The target was elongation factor 1-beta, a protein of the translation machinery, and the sequence used may represent a single domain of it. The site lay along its β-strands and took in part of a helix and nearby loops. The binder was a nanobody (VHH) of 126 residues. No assay was performed, and all structures and effects on binding were predicted by a model.

Target sequence: MGEVAAVYKIMLDMEKKEHIKDILKEIGAREIQEEPIGFGITALKVIFILEDSSGNTEELEKKINKIEGINSVQVEGVSLV

Starting binder sequence: QVQLVESGGGLVQAGGSLRLSCAVSGRTSSVSAVGWFRQAPGKEREFVATILWNVDIALYADSVKGRFTISRDTAKNMVFLQMNSLKIEDTALYYCAVSTDRWIDLSNPEEQYAYWGQGTQVTVSS

Predicted complex (target, then binder):
């Protein structure tokens, strides 16, 4: 089956950042990068590997949005693997 | 080069449904993703949905999630946008577009999609 690397930008409560990173790893994040965006705020750039399957991105985004401290989840792009 | 022809636009009452079609022709072997964009009068063109060509993975703008579904028929080189629960603010000229890049940058999508159709008008009335 085909695979895709999906890159998300996640805004969050900074006080919960490390806990959120742990949960993201548990749900399958392949890579997590911290991205300073100014004014003492850090976003996370998170990479997931998705397989050819209906509804994968919707289920993933719902899981991420349920994590306490998530302010927004936005897909920045996808890379064909 | 890739060529795109949209169809299926029209006038519809709020709450109604429409299905847009996009016929993709030309050098289709280079197609990596097909997307829908829309432009309302006086507004910037905005991303609506995209589907990867060789992998059945779709991505949607927040404003259309749960209401619109993008799908593809690779044997016929067609992409479809099923639009349900239409709102007046969905009124726009809808464009089909193709990316040939392996990286699909949704943060700056107009630069990422190289080929564009001429658009099909969707008008939602109360």
């Amino acid at each position: 089956m085909g695979e895709v690397a999906a890159v998300y930008k996640i805004m969050l409560d900074m006080e919960k950042k490390e806990h959120i990173k742990d949960i993201l790893k548990e749900i399958g994040a392949r890579e997590i990068q911290e991205e300073p965006i100014g004014f003492g705020i850090t976003a996370l750039k998170v990479i997931f590997i998705l397989e050819d399957s209906s509804g994968n991105t919707e289920e993933l985004e719902k899981k991420i949005n349920k994590i306490e401290g998530i302010n927004s989840v936005q897909v920045e792009g996808v890379s064909l693997v | 080069q890739v060529q795109l022809v949209e169809s299926g636009g029209g006038l519809v009452q709020a709450g109604g449904s429409l299905r847009l079609s996009c016929a993709v022709s030309g050098r289709t072997s280079s197609v990596s993703a097909v997307g829908w964009f829309r432009q309302a009068p006086g507004k910037e063109r905005e991303f609506v949905a995209t589907i990867l060509w060789n992998v059945d993975i779709a991505l949607y703008a927040d404003s259309v999630k749960g209401r619109f579904t993008i799908s593809r028929d690779t044997a016929k080189n067609m992409v479809f946008l099923q639009m349900n629960s239409l709102k007046i603010e969905d009124t726009a000229l809808y464009y089909c577009a193709v990316s040939t890049d392996r990286w699909i940058d949704l943060s700056n999508p107009e630069e990422q999609y190289a080929y564009w159709g001429q658009g099909t008008q969707v008008t939602v009335s109360s």

Both chains were numbered sequentially, without an antibody numbering scheme. At the start, the binder's CDR2 loop lay over target Val4, Leu50, Thr57 and Val78, while CDR3 ran alongside the target from Val75 to Leu80. Each round introduced substitutions into the parent sequence, the best binder up to that point.

Round 1 introduced S107T in CDR3, where Ser107 had formed a backbone hydrogen bond with target Glu76. The predicted effect on binding, judged against the parent sequence, was an improvement, and the substitution was kept. Thr107 rested against Glu76 without that bond, and binder Leu106 gained contact with target Gly77. The added methyl group may have given a closer fit along the strand.

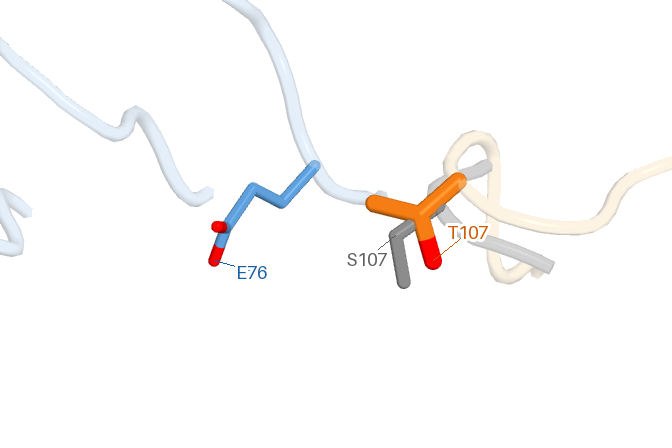
S107T beside target Glu76, with the old side chain in gray, the new one in orange and target residues in blue, as in all close-ups. The close-ups each come from a single predicted structure, whose polar contacts are dashed; the text counts only contacts that most of the models share.

Round 2 combined L52V in CDR2 with W103L, D105N and L106Y in CDR3. Leu52 had touched target Val4 and Val78, Trp103 had covered Val7 and Gly77 to Ser79, and Asp105 had grazed Glu76. Leu106 had lain along Val75 to Gly77, bonding to the Glu76 backbone. Together, the changes seemed to leave predicted affinity far lower, and they were discarded. The variant could not be placed reliably on the target, and no single substitution could be blamed.

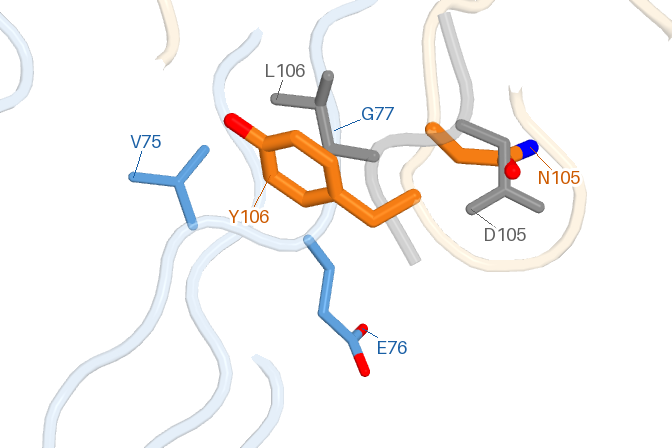
L106Y and D105N with target Val75, Glu76 and Gly77.

Round 3 combined I57V in CDR2 with R102Y, W103S and D105L in CDR3. Ile57 had contacted target Val4 and Leu50, and Arg102 had lain against Leu80 and hydrogen-bonded to its backbone. Trp103 and Asp105 sat as before. In the modelled complex, this set was strongly affinity-reducing and was dropped. No dependable binding geometry emerged. Loss of the broad tryptophan ring was one plausible cause among several.

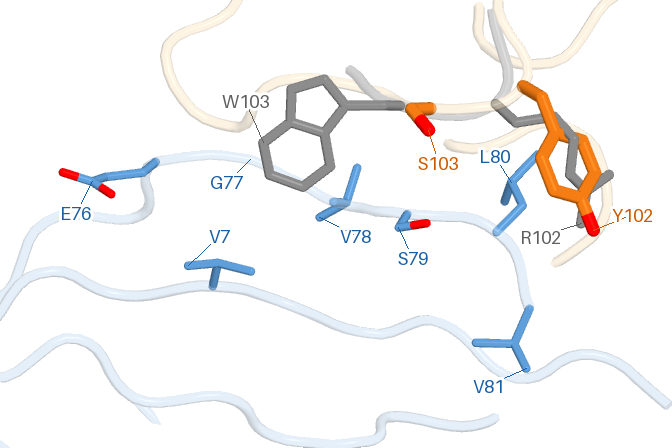
R102Y and W103S laid onto the parent's pose, with target Val7 and Glu76 to Val81.

Round 4 made L59R in CDR2 and R102P, I104F and T107D in CDR3. Leu59 had touched target Thr57, Val75 and Val78, while Arg102 held Leu80. Ile104 had contacted Val78 and paired with its backbone, and Thr107 had met Glu76. Binding was computed for the combination, which hurt it severely, so the parent sequence stood. The position of the binder was left uncertain. Proline cannot donate a backbone hydrogen bond, and aspartate could repel Glu76, but neither effect was isolated.

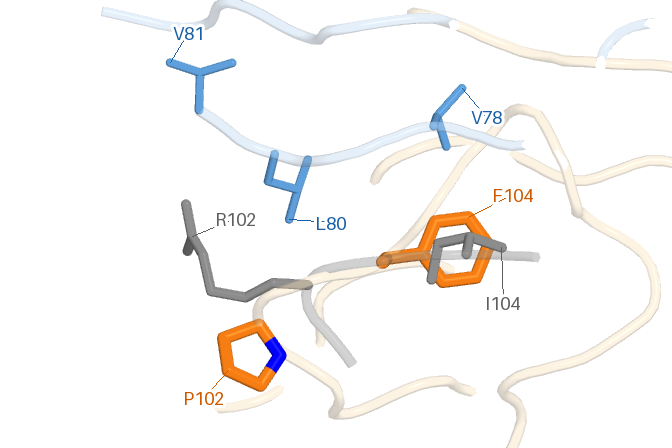
R102P and I104F laid onto the parent's pose, with target Val78, Leu80 and Val81.

Round 5 introduced L52I at the CDR2 leucine that contacted target Val4 and Val78. What it did was boost predicted binding, and it entered the parent sequence. Ile52 retained both contacts and reached Leu80, suggesting a better fit to this nonpolar patch. Elsewhere, the backbone of binder Gly66 bonded to target Glu58, while binder Ile57 and Ile104 ceased to press against Val4 and Val78, respectively.

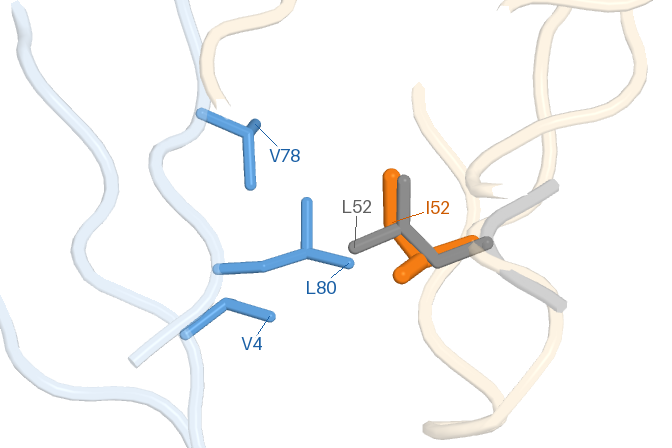
L52I with target Val4, Val78 and Leu80.

Round 6 introduced A58L in CDR2, where the backbone of Ala58 had hydrogen-bonded to target Thr57. The computed effect on binding was a reduction, and alanine was retained. Leu58 only brushed target Gly55 and Thr57. Its backbone bond was lost, as were those from binder Asp56 to target Asp52 and from binder Gly66 to target Glu58. The larger side chain probably prevented a close backbone approach.

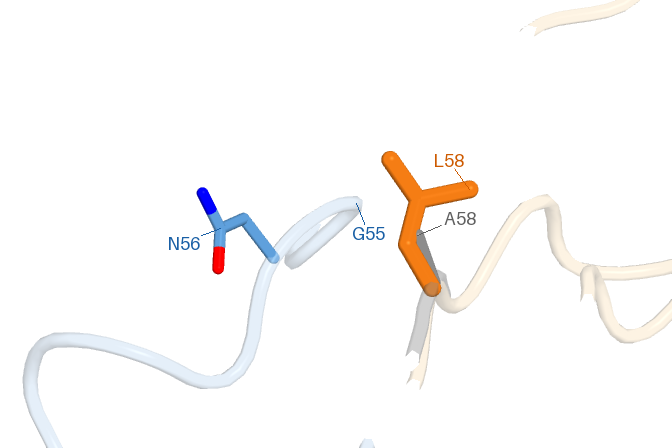
A58L with target Gly55 and Asn56.

Round 7 introduced I104Q in CDR3, where Ile104 had paired with the backbone of target Val78. The substitution appeared to leave modelled affinity much lower and was rejected. Gln104 preserved the pairing and even lay against Val78, although binder Gly66 lost its bond to target Glu58. These contacts did not explain so large a decline. A polar amide may have suited the nonpolar surroundings poorly, or supported the loop less well.

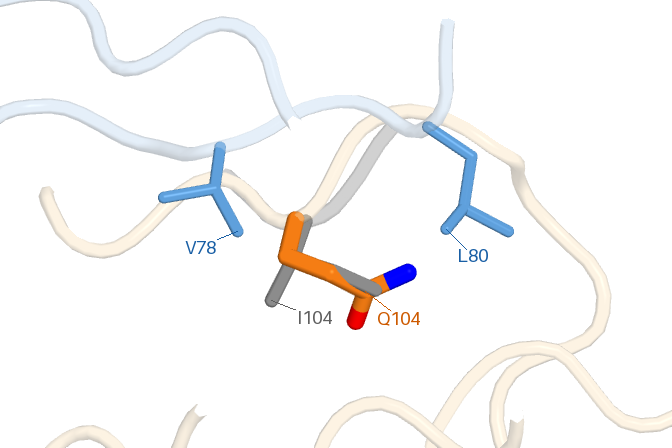
I104Q with target Val78 and Leu80.

Round 8 introduced D105Y at the CDR3 aspartate that made only marginal contact with target Glu76. For the binder in complex with the target, this was predicted to be a strongly affinity-reducing change, and it was not kept. The model found no trustworthy placement for the variant. Since Asp105 contributed so little direct contact, it may have served mainly to shape CDR3.

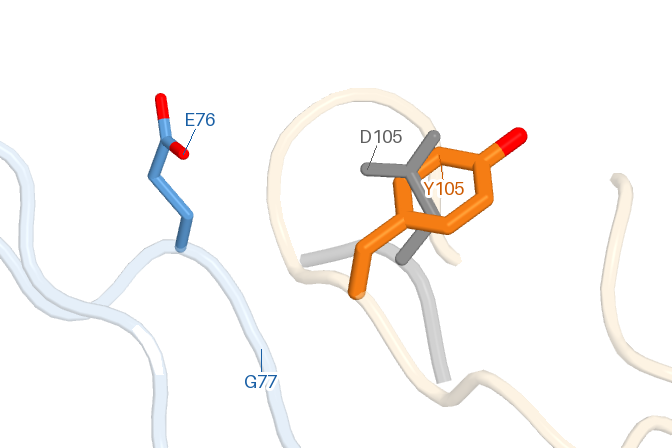
D105Y with target Glu76 and Gly77.

Round 9 made D105N, replacing the same aspartate near target Glu76 with a neutral residue of similar size. Binding was evaluated in the model, where the substitution hurt it, and Asp105 stayed. Asn105 skimmed Glu76 and Gly77, while binder Leu106 lost contact with Gly77 and binder Gly66 lost its bond to target Glu58. Removing a negative charge beside a glutamate might have seemed favorable, but both single replacements suggested that the carboxylate itself was useful, perhaps within the loop.

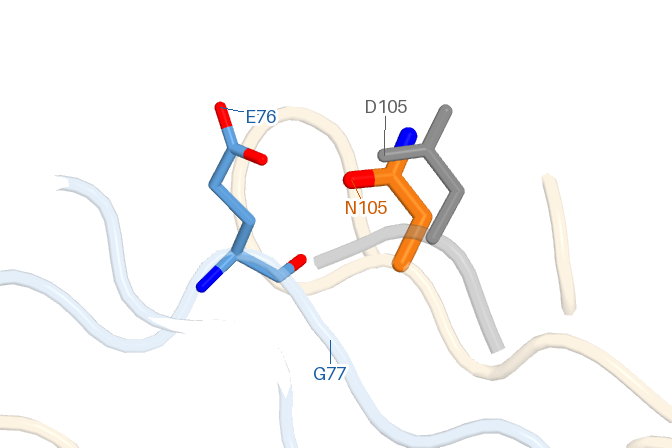
D105N with target Glu76 and Gly77.

Round 10 introduced W103V in CDR3, where Trp103 had spread over target Val7 and Glu76 to Ser79. Its predicted effect was to reduce binding, and the parent sequence was unchanged. Val103 made only faint contact with Val78 and Ser79. Binder Ile104 and Leu106 drew closer to target Val78 and Glu76, respectively, but this apparently could not replace the surface buried by the indole ring.

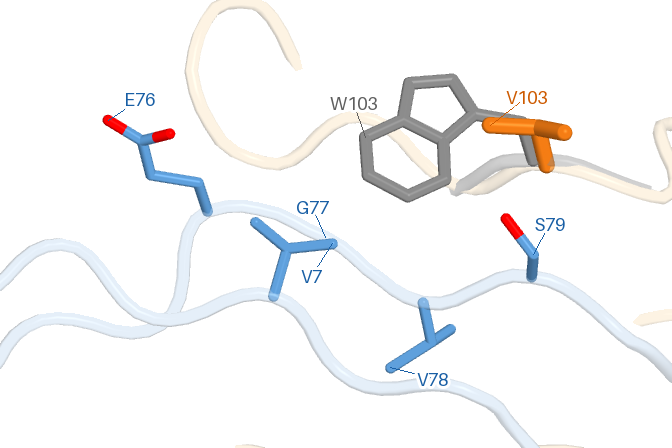
W103V with target Val7 and Glu76 to Ser79.

Round 11 introduced L59Y in CDR2, where Leu59 had nestled against target Thr57, Val75 and Val78. The modelled effect on binding was an improvement, and the substitution was carried forward. Tyr59 kept these contacts and added a hydrogen bond to target Tyr8. Binder Val55 also reached target Glu51, while binder Gly66 lost its bond to Glu58. An aromatic ring with a polar group probably filled this largely nonpolar recess more completely.

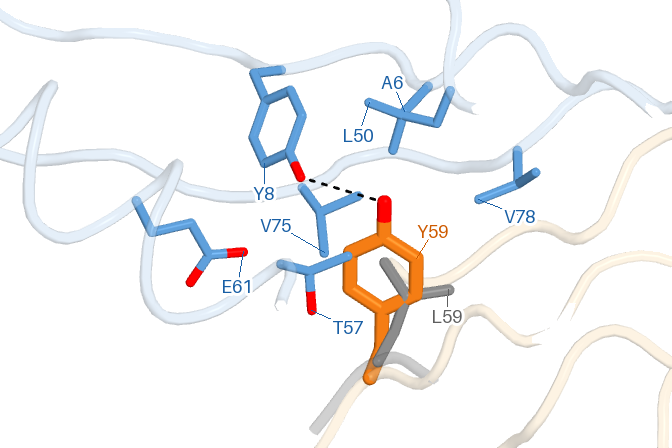
L59Y with target Ala6, Tyr8, Leu50, Thr57, Glu61, Val75 and Val78.

Round 12 repeated A58L in the new parent sequence, where the Ala58 backbone still bonded to target Thr57. This time it seemed to leave predicted affinity far lower, and it was again discarded. Leu58 only skirted target Ser54 and Thr57, without the backbone bond. Binder Tyr59 lost its bond to target Tyr8, and binder Val55 withdrew from Glu3 and Glu51. Added bulk here appeared to disturb neighboring parts of CDR2 as well.

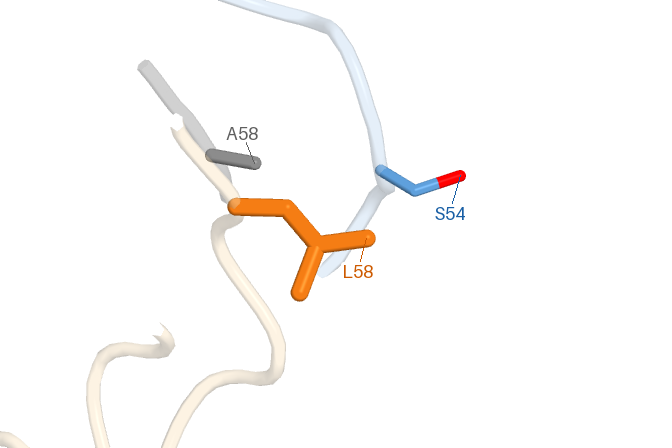
A58L with target Ser54.

Round 13 introduced S29F in CDR1, where Ser29 had no persistent contact with the target. In the computed complex, the change was roughly affinity-neutral and was not adopted. Phe29 likewise stayed clear of the target, so its ring presumably had nothing there to bury.

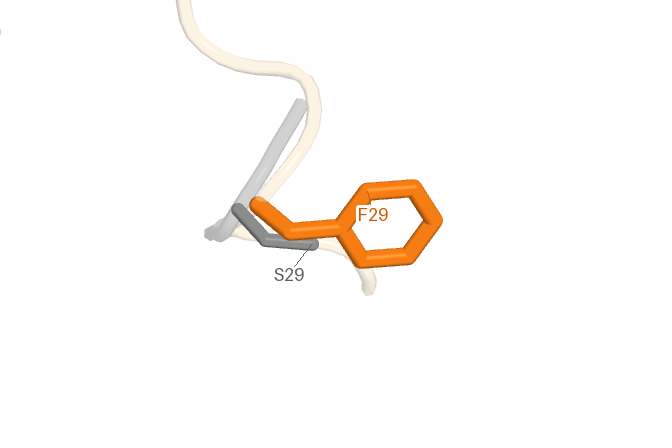
S29F, with no target residue close enough to be drawn.

Round 14 combined V31I in CDR1, D56G in CDR2, and D101S and Q112T in CDR3. Only Asp56 had steadily engaged the target, bonding through its backbone to Asp52 while bringing the two negative charges close together. Binding was computed for the set, which helped it, and all four substitutions entered the parent sequence. Ser101 lightly touched target Leu80, whereas Ile31, Gly56 and Thr112 made no lasting contact. Relief of charge repulsion was a plausible explanation, but no substitution could be credited individually.

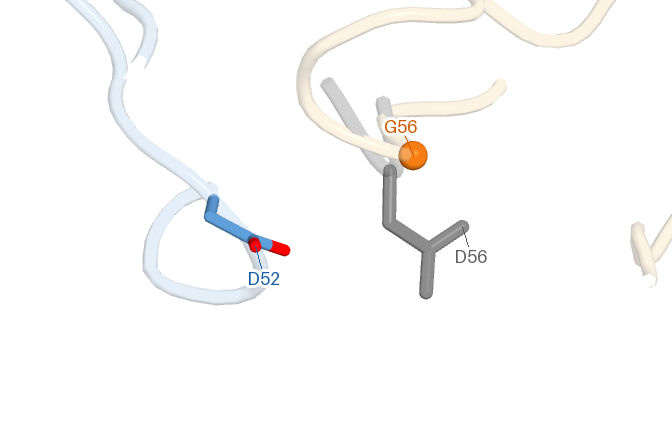
D56G with target Asp52.

Round 15 combined I52D, V55L and I57Q in CDR2 with I104F in CDR3. Ile52 had touched target Val78, and Ile104 had paired with that residue's backbone. Val55 had contacted target Gly2 to Val4, Glu51 and Asp52 and bonded to the Ser53 backbone, while Ile57 lay against target Leu50 and Thr57. The set sharply reduced predicted binding and was abandoned. No credible arrangement of the complex was obtained. Placing polar groups against nonpolar patches may have contributed, as may the extra bulk at binder positions 55 and 104.

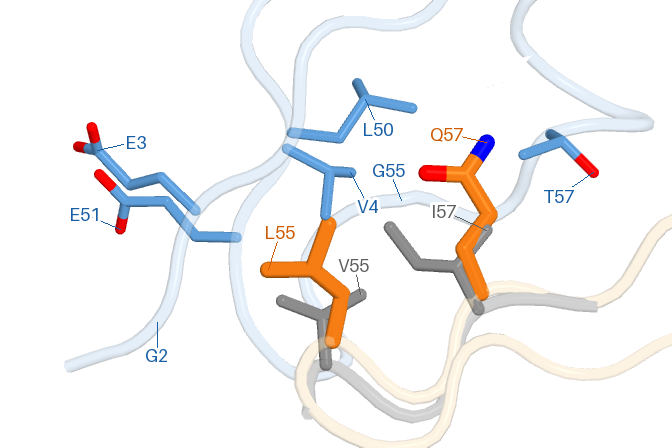
V55L and I57Q laid onto the parent's pose, with target Gly2 to Val4, Leu50, Glu51, Gly55 and Thr57.

Round 16 introduced Y59W in CDR2. In this parent sequence, Tyr59 touched target Thr57, Val75 and Val78 but no longer bonded to Tyr8. The predicted effect on binding was about neutral, and tyrosine was retained. Trp59 kept those contacts, reached Ala6 and Leu50, and hydrogen-bonded to Tyr8. Binder Tyr60, Lys65 and Gly66 engaged target Glu58, but binder Val55 lost Glu3 and Val4. The recess seemed to accept either aromatic residue, with gains there perhaps offset at the tip of CDR2.

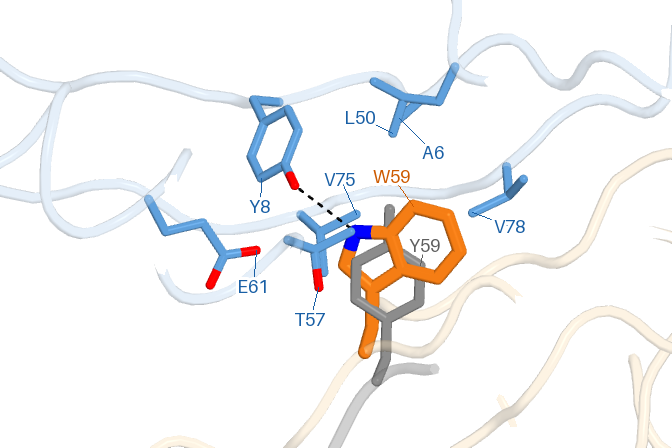
Y59W with target Ala6, Tyr8, Leu50, Thr57, Glu61, Val75 and Val78.

Round 17 introduced W103P at the CDR3 tryptophan covering target Val7 and Glu76 to Ser79. It appeared to leave computed affinity far lower and was not retained. The variant had no well-defined position on the target. Like valine, proline removed the broad ring, and it may also have distorted the backbone between two binder residues that bonded to the target's main chain.

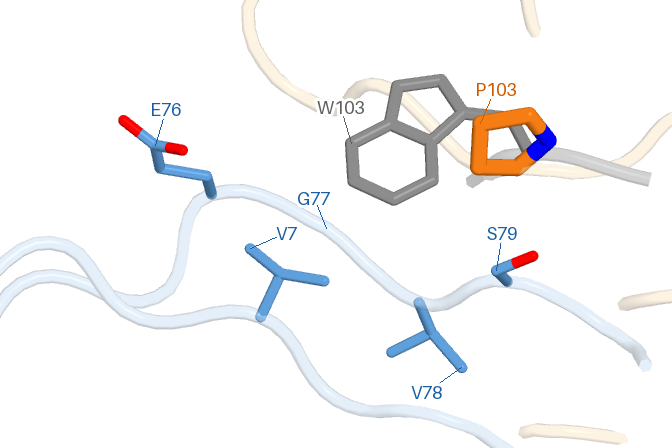
W103P laid onto the parent's pose, with target Val7 and Glu76 to Ser79.

Round 18 introduced I52M in CDR2, where Ile52 now contacted only target Val78. In the modelled complex, this was an approximately affinity-neutral change, and isoleucine remained. Met52 touched both Val4 and Val78, while binder Val55 lost contact with target Asp52. The flexible, nonpolar methionine apparently fitted the patch about as well, suggesting that branching was not required.

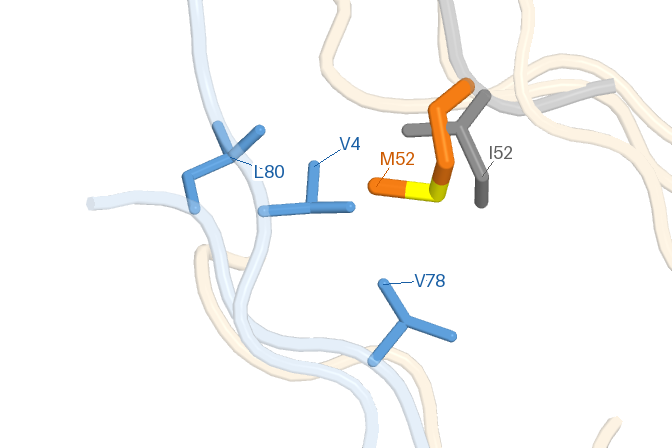
I52M with target Val4, Val78 and Leu80.

Round 19 introduced I57V in CDR2, where Ile57 had rested against target Leu50 and Thr57. Binding was evaluated in the model, and the substitution neither clearly helped nor hurt, so the parent sequence was kept. Val57 maintained both contacts, suggesting that the extra carbon of isoleucine contributed little.

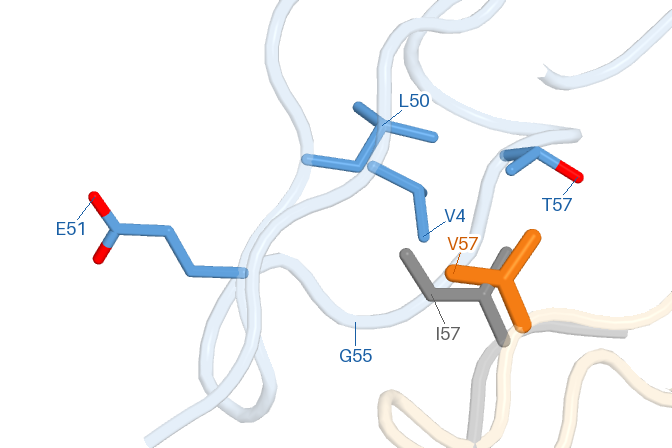
I57V with target Val4, Leu50, Glu51, Gly55 and Thr57.

The best design overall was that of round 14, carrying V31I, L52I, D56G, L59Y, D101S, S107T and Q112T. It was predicted to bind far better than the starting binder, and its interface was modelled with confidence.

Final binder sequence: QVQLVESGGGLVQAGGSLRLSCAVSGRTSSISAVGWFRQAPGKEREFVATIIWNVGIAYYADSVKGRFTISRDTAKNMVFLQMNSLKIEDTALYYCAVSTSRWIDLTNPEETYAYWGQGTQVTVSS

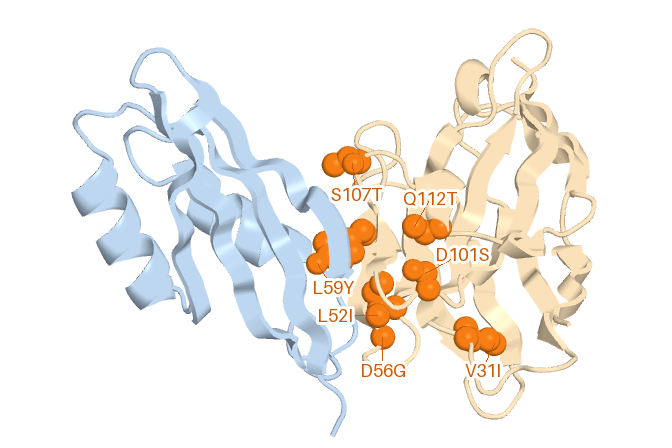
The final complex, with the target in pale blue, the binder in pale orange and side chains that differ from the start as orange spheres.

The predictions favored a binder whose CDR3 ran along the target strand, with the backbones of Arg102, Ile104 and Leu106 bonded to target Leu80, Val78 and Glu76, respectively. They favored the large ring of tryptophan at binder position 103, isoleucine over glutamine at 104, aspartate at 105 despite its slight contact, and threonine over serine at 107.

In CDR2, they favored isoleucine or methionine at position 52 against target Val78, isoleucine or valine at 57 against Leu50, and tyrosine or tryptophan at 59 beside Thr57, Val75 and Val78. A small alanine suited position 58, where the backbone bonded to target Thr57. Binder Val55 made broad contact near the target's N-terminus but was never varied alone. Avoiding an acidic residue opposite target Asp52 was consistent with the predictions, though not tested separately. They argued against bulk at binder position 58, small residues or proline at 103, a polar amide at 104, loss of the carboxylate at 105, and replacing several core contact residues at once.